Much of this site on the antibiotic biosynthesis monooxygenase from Anaeromyxobacter is a helical surface where alanines and a valine lie among charged side chains. A binder therefore has to cover a small nonpolar patch while accommodating arginines and acids that are costly to strip of water. All structures and changes in binding described here came from computation, not measurement.

Target sequence: MTLLTTPLENDPALQFRIDAFEVPEDARAEFEAAMTRNLELLTSLPGFRGHLVFRKTGGPSRFGLVTLAIWESRAALDAAGVAVRAHYERIGFDRAAALARWQVRSELGGYEVLRPPE

Starting binder: SSLDDVVDAFAKAIAKDDKKKLKELIEYLKKNYPPESKEGKELFKQMEKAVDDDDEKSLIMALAAYVALAND

Co-folded model of the target and the binder:
């Protein structure tokens, strides 16, 4: 996440894609390579605003790795989803099979900033 | 959901540059998820033009916008 004193606080249209992963150690190198290639794709898509990758520092969560991608709007986020699926089809990457082979558990979601009432 | 299945079919057709299949999918979407608004009708026009123009980015944008509209 970028600094909270930046445009993020002033743009209610922003959408946040947050994915959480549990990645076994022996799959880490391959998973991270795939994650890096996916990030490179995202930077080319309309409305991409930035990305952060988080490593767990504590707590009971099973998810040791969390990724955040920021999109200018819900339309940009949704379009990115279609573009990524088309790209995977084009290069022959079966994401579901890869995650199963690597024994990666994931939780995926899209979010907006929850604004408190007045 | 069945809309997610349609999006998956679009993604496969996009990857293969299958213009005929893309036109079939647009018609399928119109029939099974018909537009209820002027905005929805305009998005279909945008999808059709994008296929005719081989404009993948415009197709993806219009498709994603329509799916979002249909889920509301």
């Amino acid at each position: 996440m970028t600094l909270l004193t930046t445009p993020l606080e002033n743009d209610p249209a922003l959408q946040f894609r947050i994915d959480a992963f549990e990645v076994p150690e022996d799959a880490r190198a391959e998973f991270e390579a795939a994650m890096t290639r996916n990030l490179e794709l995202l930077t080319s898509l309309p409305g991409f605003r930035g990305h952060l990758v988080f490593r767990k520092t504590g707590g009971p969560s099973r998810f040791g790795l969390v990724t955040l991608a920021i999109w200018e709007s819900r339309a940009a986020l949704d379009a990115a989803g279609v573009a990524v699926r088309a790209h995977y089809e084009r290069i022959g990457f079966d994401r579901a099979a890869a995650l199963a082979r690597w024994q990666v558990r994931s939780e995926l979601g899209g979010y907006e900033v929850l604004r408190p009432p007045e | 959901s069945s809309l997610d299945d349609v999006v998956d079919a679009f993604a496969k057709a996009i990857a293969k540059d299958d213009k005929k299949k893309l036109k079939e999918l647009i018609e399928y979407l119109k029939k099974n998820y018909p537009p209820e608004s002027k905005e929805g009708k305009e998005l279909f026009k945008q999808m059709e033009k994008a296929v005719d123009d081989d404009d993948e980015k415009s197709l993806i944008m219009a498709l994603a916008a329509y799916v979002a509209l249909a889920n509301d």

The 72-residue minibinder set its first helix against target Arg85, Ala86, Glu89 and Arg90, and its fourth mainly against target Asp78, Ala79, Val82 and Ala83. Each mutant was made from, and compared with, the best design so far, called the reference.

## Mutant 1: positions 12, 14 and 15

K12E+I14T+A15K was expected to be a far weaker binder. Binder Lys12 had rested on target Glu89, Ile14 on Ala86, and Ala15 on Glu89 and Arg90. The mutant could not be placed reliably. Like charges near Glu89 and Arg90 may have been unfavorable, but no single replacement could be blamed.

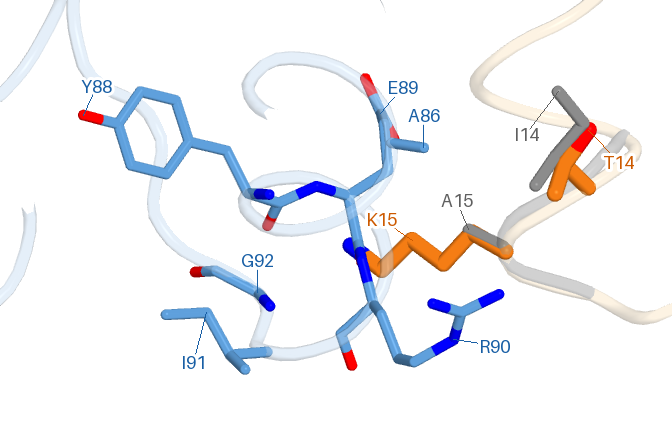
A15K and I14T, overlaid on the earlier pose, with old side chains gray, new ones orange and target residues, including Ala86, Glu89 and Arg90, blue. Only one of the repeated predictions is pictured each time, with dashes for its possible hydrogen bonds; the text counts only contacts that most of the models share.

## Mutant 2: positions 57, 60 and 64

With K57E+I60L+A64L, computed binding went down sharply. Binder Lys57 had grazed target Ser44, Ile60 had covered Ala79, Val82 and Ala83, and Ala64 had met Asp78 and Ala79. No dependable arrangement emerged, so crowding by the new leucines remained only a possibility.

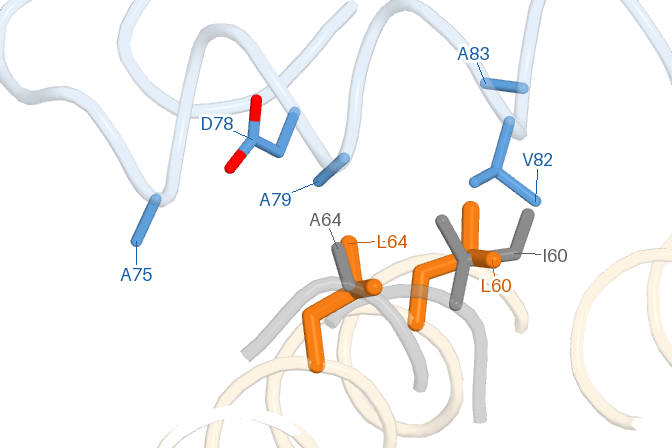
A64L and I60L beside target Asp78, Ala79, Val82 and Ala83.

## Mutant 3: position 57

K57V left computed binding about the same. On the binder's fourth helix, Val57 lay against target Pro46, whereas lysine had brushed Ser44, and binder Met61 reached target Ala79. The added nonpolar contact brought no clear benefit, and the starting design remained the reference.

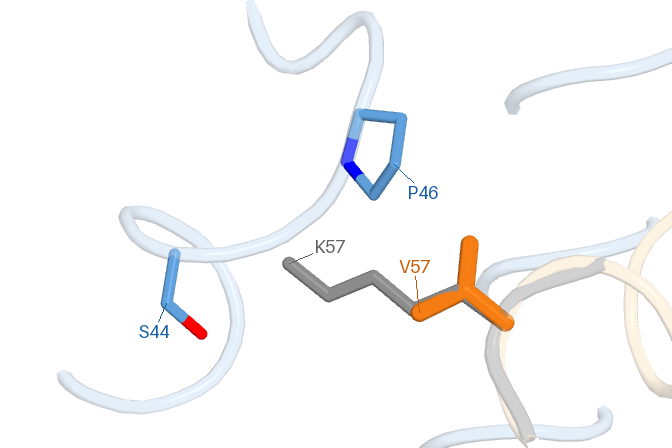
K57V near target Ser44 and Pro46.

## Mutant 4: position 11

A11V was expected to help and became the reference. Like alanine, this first-helix valine sat on target Arg85 and Ala86, perhaps filling the space more fully. Binder Ala15 gained a backbone hydrogen bond to target Arg90, Lys57 met target Pro46 and Met61 met target Ala76, although binder Asp4 lost its salt bridge to Arg85.

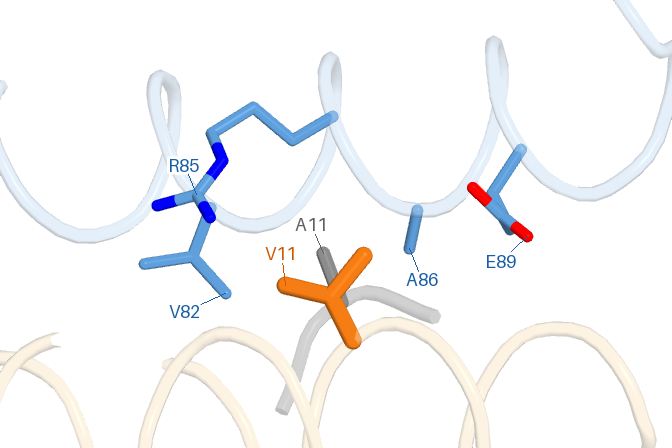
A11V among target Val82, Arg85, Ala86 and Glu89.

## Mutant 5: position 67

V67I was expected to make little difference and was not kept. Neither side chain made lasting contact with the target from this spot late in the binder's fourth helix.

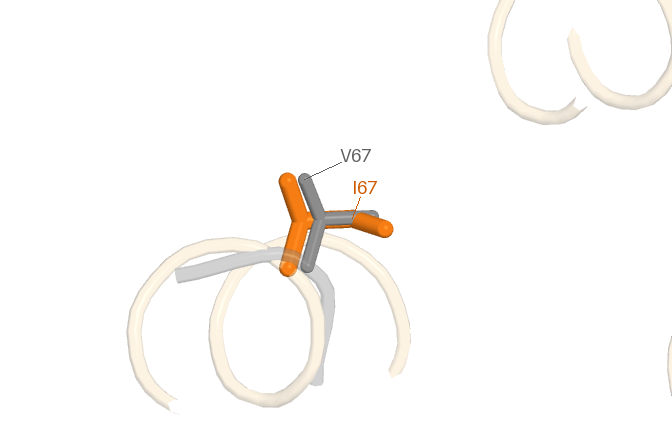
V67I, with no target residue near enough to draw.

## Mutant 6: position 14

I14A was expected to hurt badly. Binder residue 14 kept its backbone hydrogen bond to target Arg90 but no longer covered Ala86, suggesting that its nonpolar bulk mattered. In the fourth helix, Lys57, Ile60 and Met61 also lost contact with target Pro46, Ala79 and Ala76, respectively.

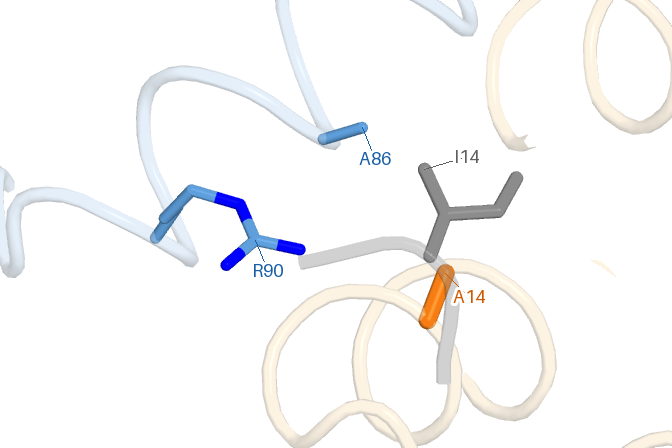
I14A beside target Ala86 and Arg90.

## Mutant 7: position 57

Computed binding held roughly steady with K57S, which was set aside. Binder Lys57 had hydrogen-bonded to the backbone of target Ser44 and leaned on Pro46, whereas serine only skimmed Pro46. These contacts apparently contributed little.

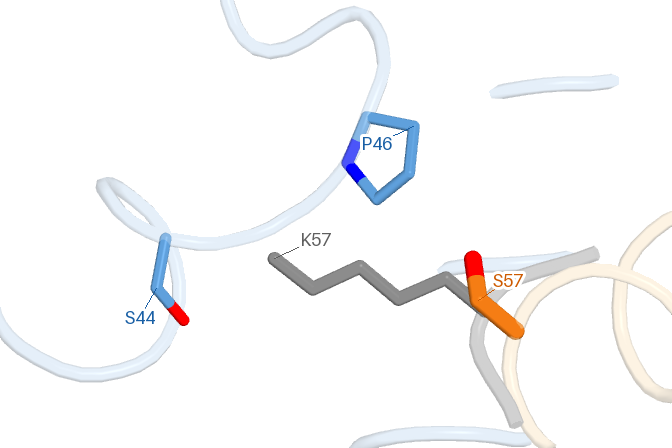
K57S near target Ser44 and Pro46.

## Mutant 8: position 56

E56W was expected to be a much weaker binder. This fourth-helix position traded a salt bridge with target Arg90 for contact with Ala83, and binder Ala15 lost its hydrogen bond to Arg90. The aromatic ring seemingly could not make up for those polar interactions.

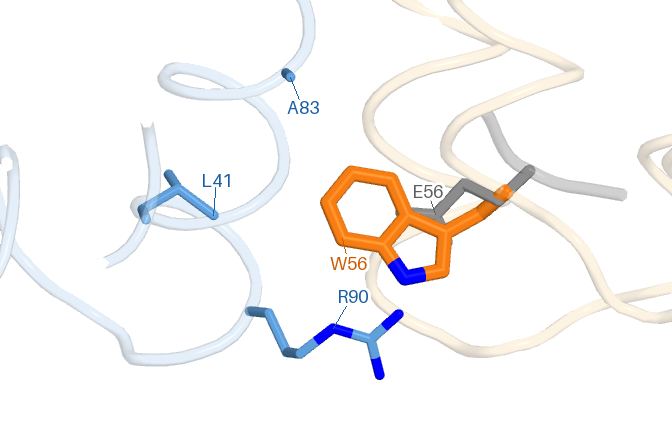
E56W with target Leu41, Ala83 and Arg90.

## Mutant 9: position 56

Computed binding went down with E56D. Binder Asp56 formed a salt bridge with target Arg90 just as glutamate had, so the contacts did not explain the drop. Being one methylene shorter, aspartate may have paired with poorer geometry.

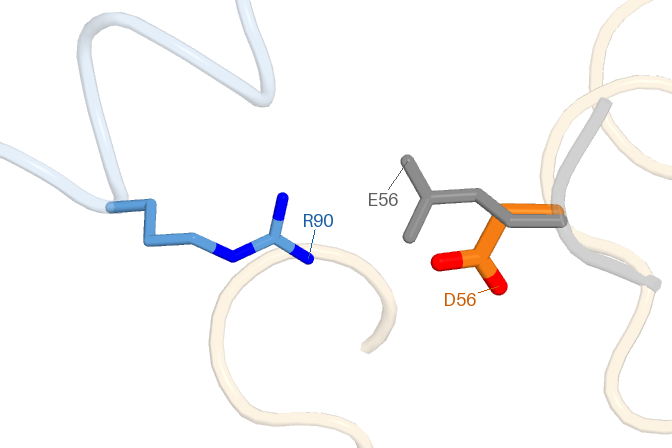
E56D beside target Arg90.

## Mutant 10: position 15

A15W was expected to hurt greatly. Binder Ala15 had nestled against target Glu89 and Arg90, with its backbone hydrogen-bonded to the arginine. The mutant's placement was uncertain, possibly because an indole ring could not fit where a methyl group had.

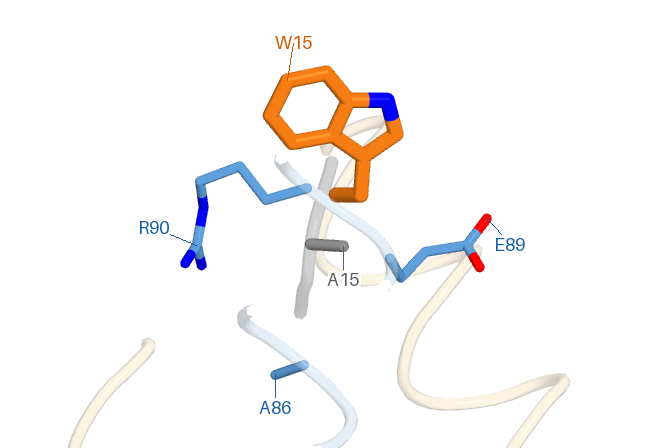
A15W with target Ala86, Glu89 and Arg90.

## Mutant 11: position 11

V11E was expected to bind about as well as the reference. Binder Glu11 still lay on target Arg85 and Ala86, reached Val82 and formed a salt bridge with Arg85, while binder Asp8 lost its own. One acid may simply have displaced another, and Val11 stayed.

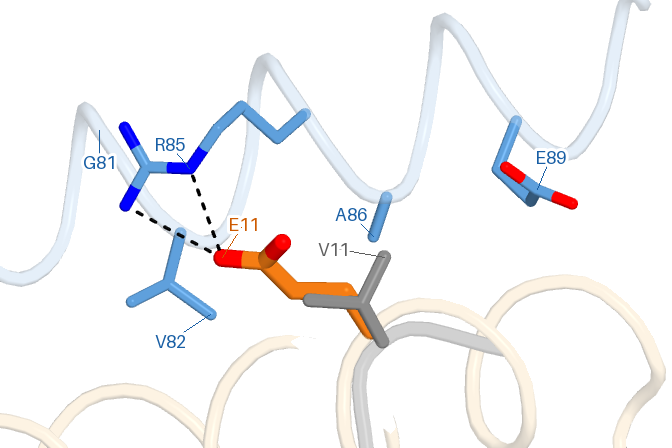
V11E among target Val82, Arg85, Ala86 and Glu89.

## Mutant 12: positions 15, 17 and 56

A15Q+D17E+E56L sent computed binding far down. All three binder residues had engaged target Arg90: Ala15 by close contact and a backbone hydrogen bond, the loop residue Asp17 and helical Glu56 by salt bridges. Disturbing that cluster was a plausible cause, but no trustworthy complex resulted and the replacements' effects could not be separated.

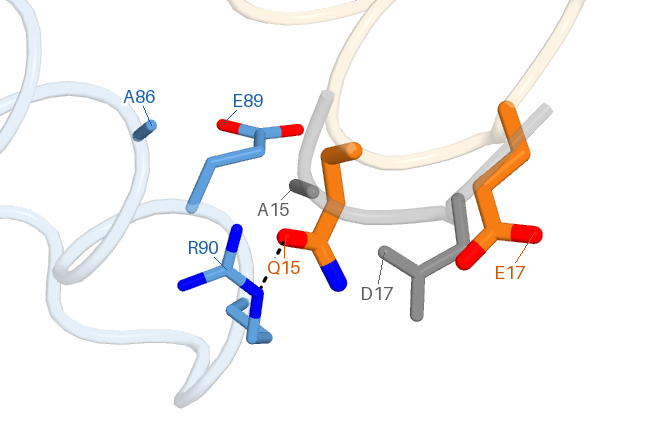
A15Q and D17E near target Ala86, Glu89 and Arg90.

## Mutant 13: positions 7, 64 and 67

V7I+A64G+V67I was expected to be a stronger binder and became the reference. Binder Ile7, like valine, only grazed target Arg85. Binder Gly64 lightly touched target Ala75, Asp78 and Ala79, where alanine had pressed on the latter two. Binder Ile67 now met target Asp78, Leu63 met Val82, and Ala68 lay against Arg74 with a backbone hydrogen bond to Asp78. Binder Ala15 no longer packed against Arg90, nor Met61 against Ala76.

Removing the methyl at position 64 may have let the fourth helix settle closer. V67I alone had been neutral, and the gain could be credited only to the combination.

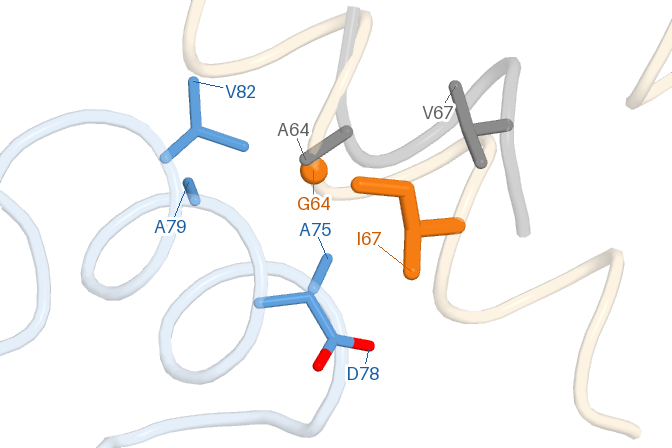
A64G and V67I with target Ala75, Asp78, Ala79 and Val82.

## Mutant 14: positions 8, 14 and 60

With D8G+I14S+I60M, computed binding fell steeply. Binder position 8 lost its salt bridge to target Arg85, though Asp4 regained one. Binder Ser14 left target Ala86, and Met60 covered Val82, Ala83 and Ala86 but gave up Ala79. Shrinking residue 14 echoed I14A, although any of the three could have contributed.

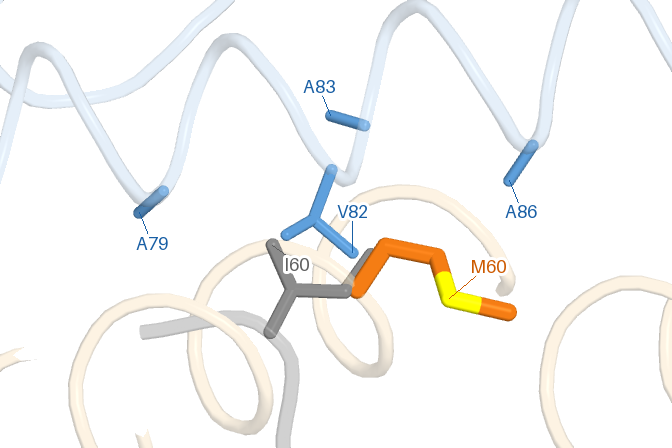
I60M against target Ala79, Val82, Ala83 and Ala86.

## Mutant 15: position 4

D4E was expected neither to help nor to hurt, and was not adopted. Early in the binder's first helix, Asp4 had no persistent target partner in the reference, and the longer glutamate found none either.

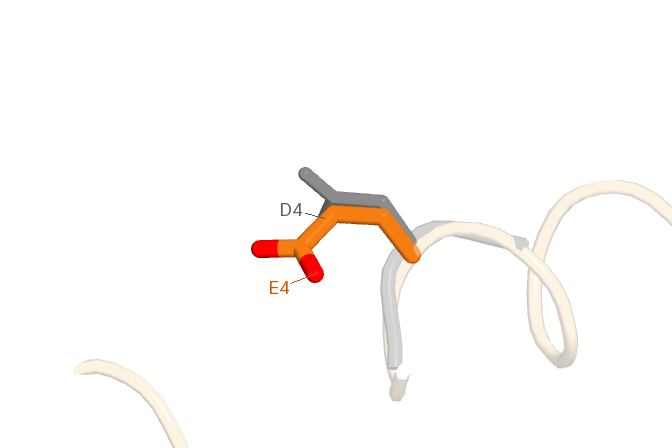
D4E, with no target residue close enough to show.

## Mutant 16: position 14

I14L left computed binding essentially unchanged, and Ile14 stayed. Binder Leu14 kept the backbone hydrogen bond to target Arg90 but lost the Ala86 contact, and binder Lys12 parted from target Glu89. Alanine had also lost Ala86 and fared far worse, so nonpolar bulk here probably mattered more than that particular contact.

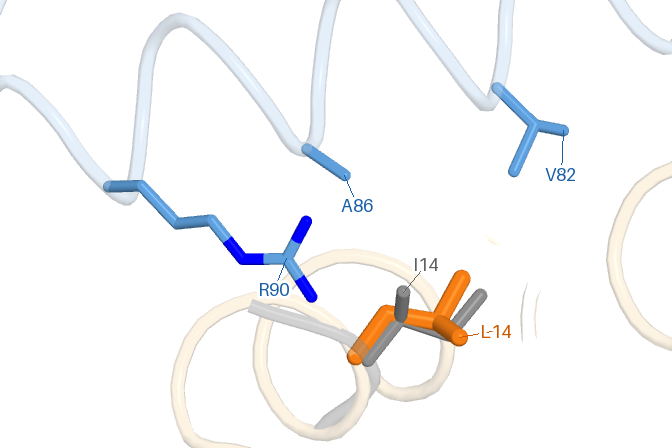
I14L with target Val82, Ala86 and Arg90.

## The resulting design

The best design was mutant 13, carrying V7I+A11V+A64G+V67I, and it was expected to be a far stronger binder than the start.

Final sequence: SSLDDVIDAFVKAIAKDDKKKLKELIEYLKKNYPPESKEGKELFKQMEKAVDDDDEKSLIMALGAYIALAND

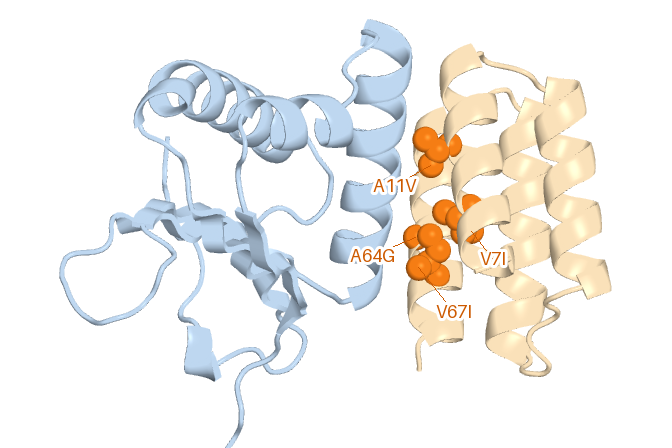
The whole final complex, with the target pale blue, the binder pale orange and side chains that differ from the start as orange spheres.

The predictions favored a binder that paired target Arg90 with glutamate at position 56, in preference to aspartate or tryptophan, and with backbone hydrogen bonds from positions 14 and 15. Position 14 suited a large aliphatic residue, and position 15 was best left as alanine. Near target Arg85, valine outdid alanine at binder position 11, glutamate did about as well as valine, and an acid at either 8 or 11 supplied the salt bridge.

Along the fourth helix, the favored design laid Ile60 and Leu63 over the target's nonpolar patch and combined Gly64 with Ile67 near target Asp78, a pair tested only together with Ile7. Binder positions 4 and 57 tolerated the single replacements tried. The main changes to avoid were shrinking residue 14, adding bulk at 15 and disturbing the partners of target Arg90.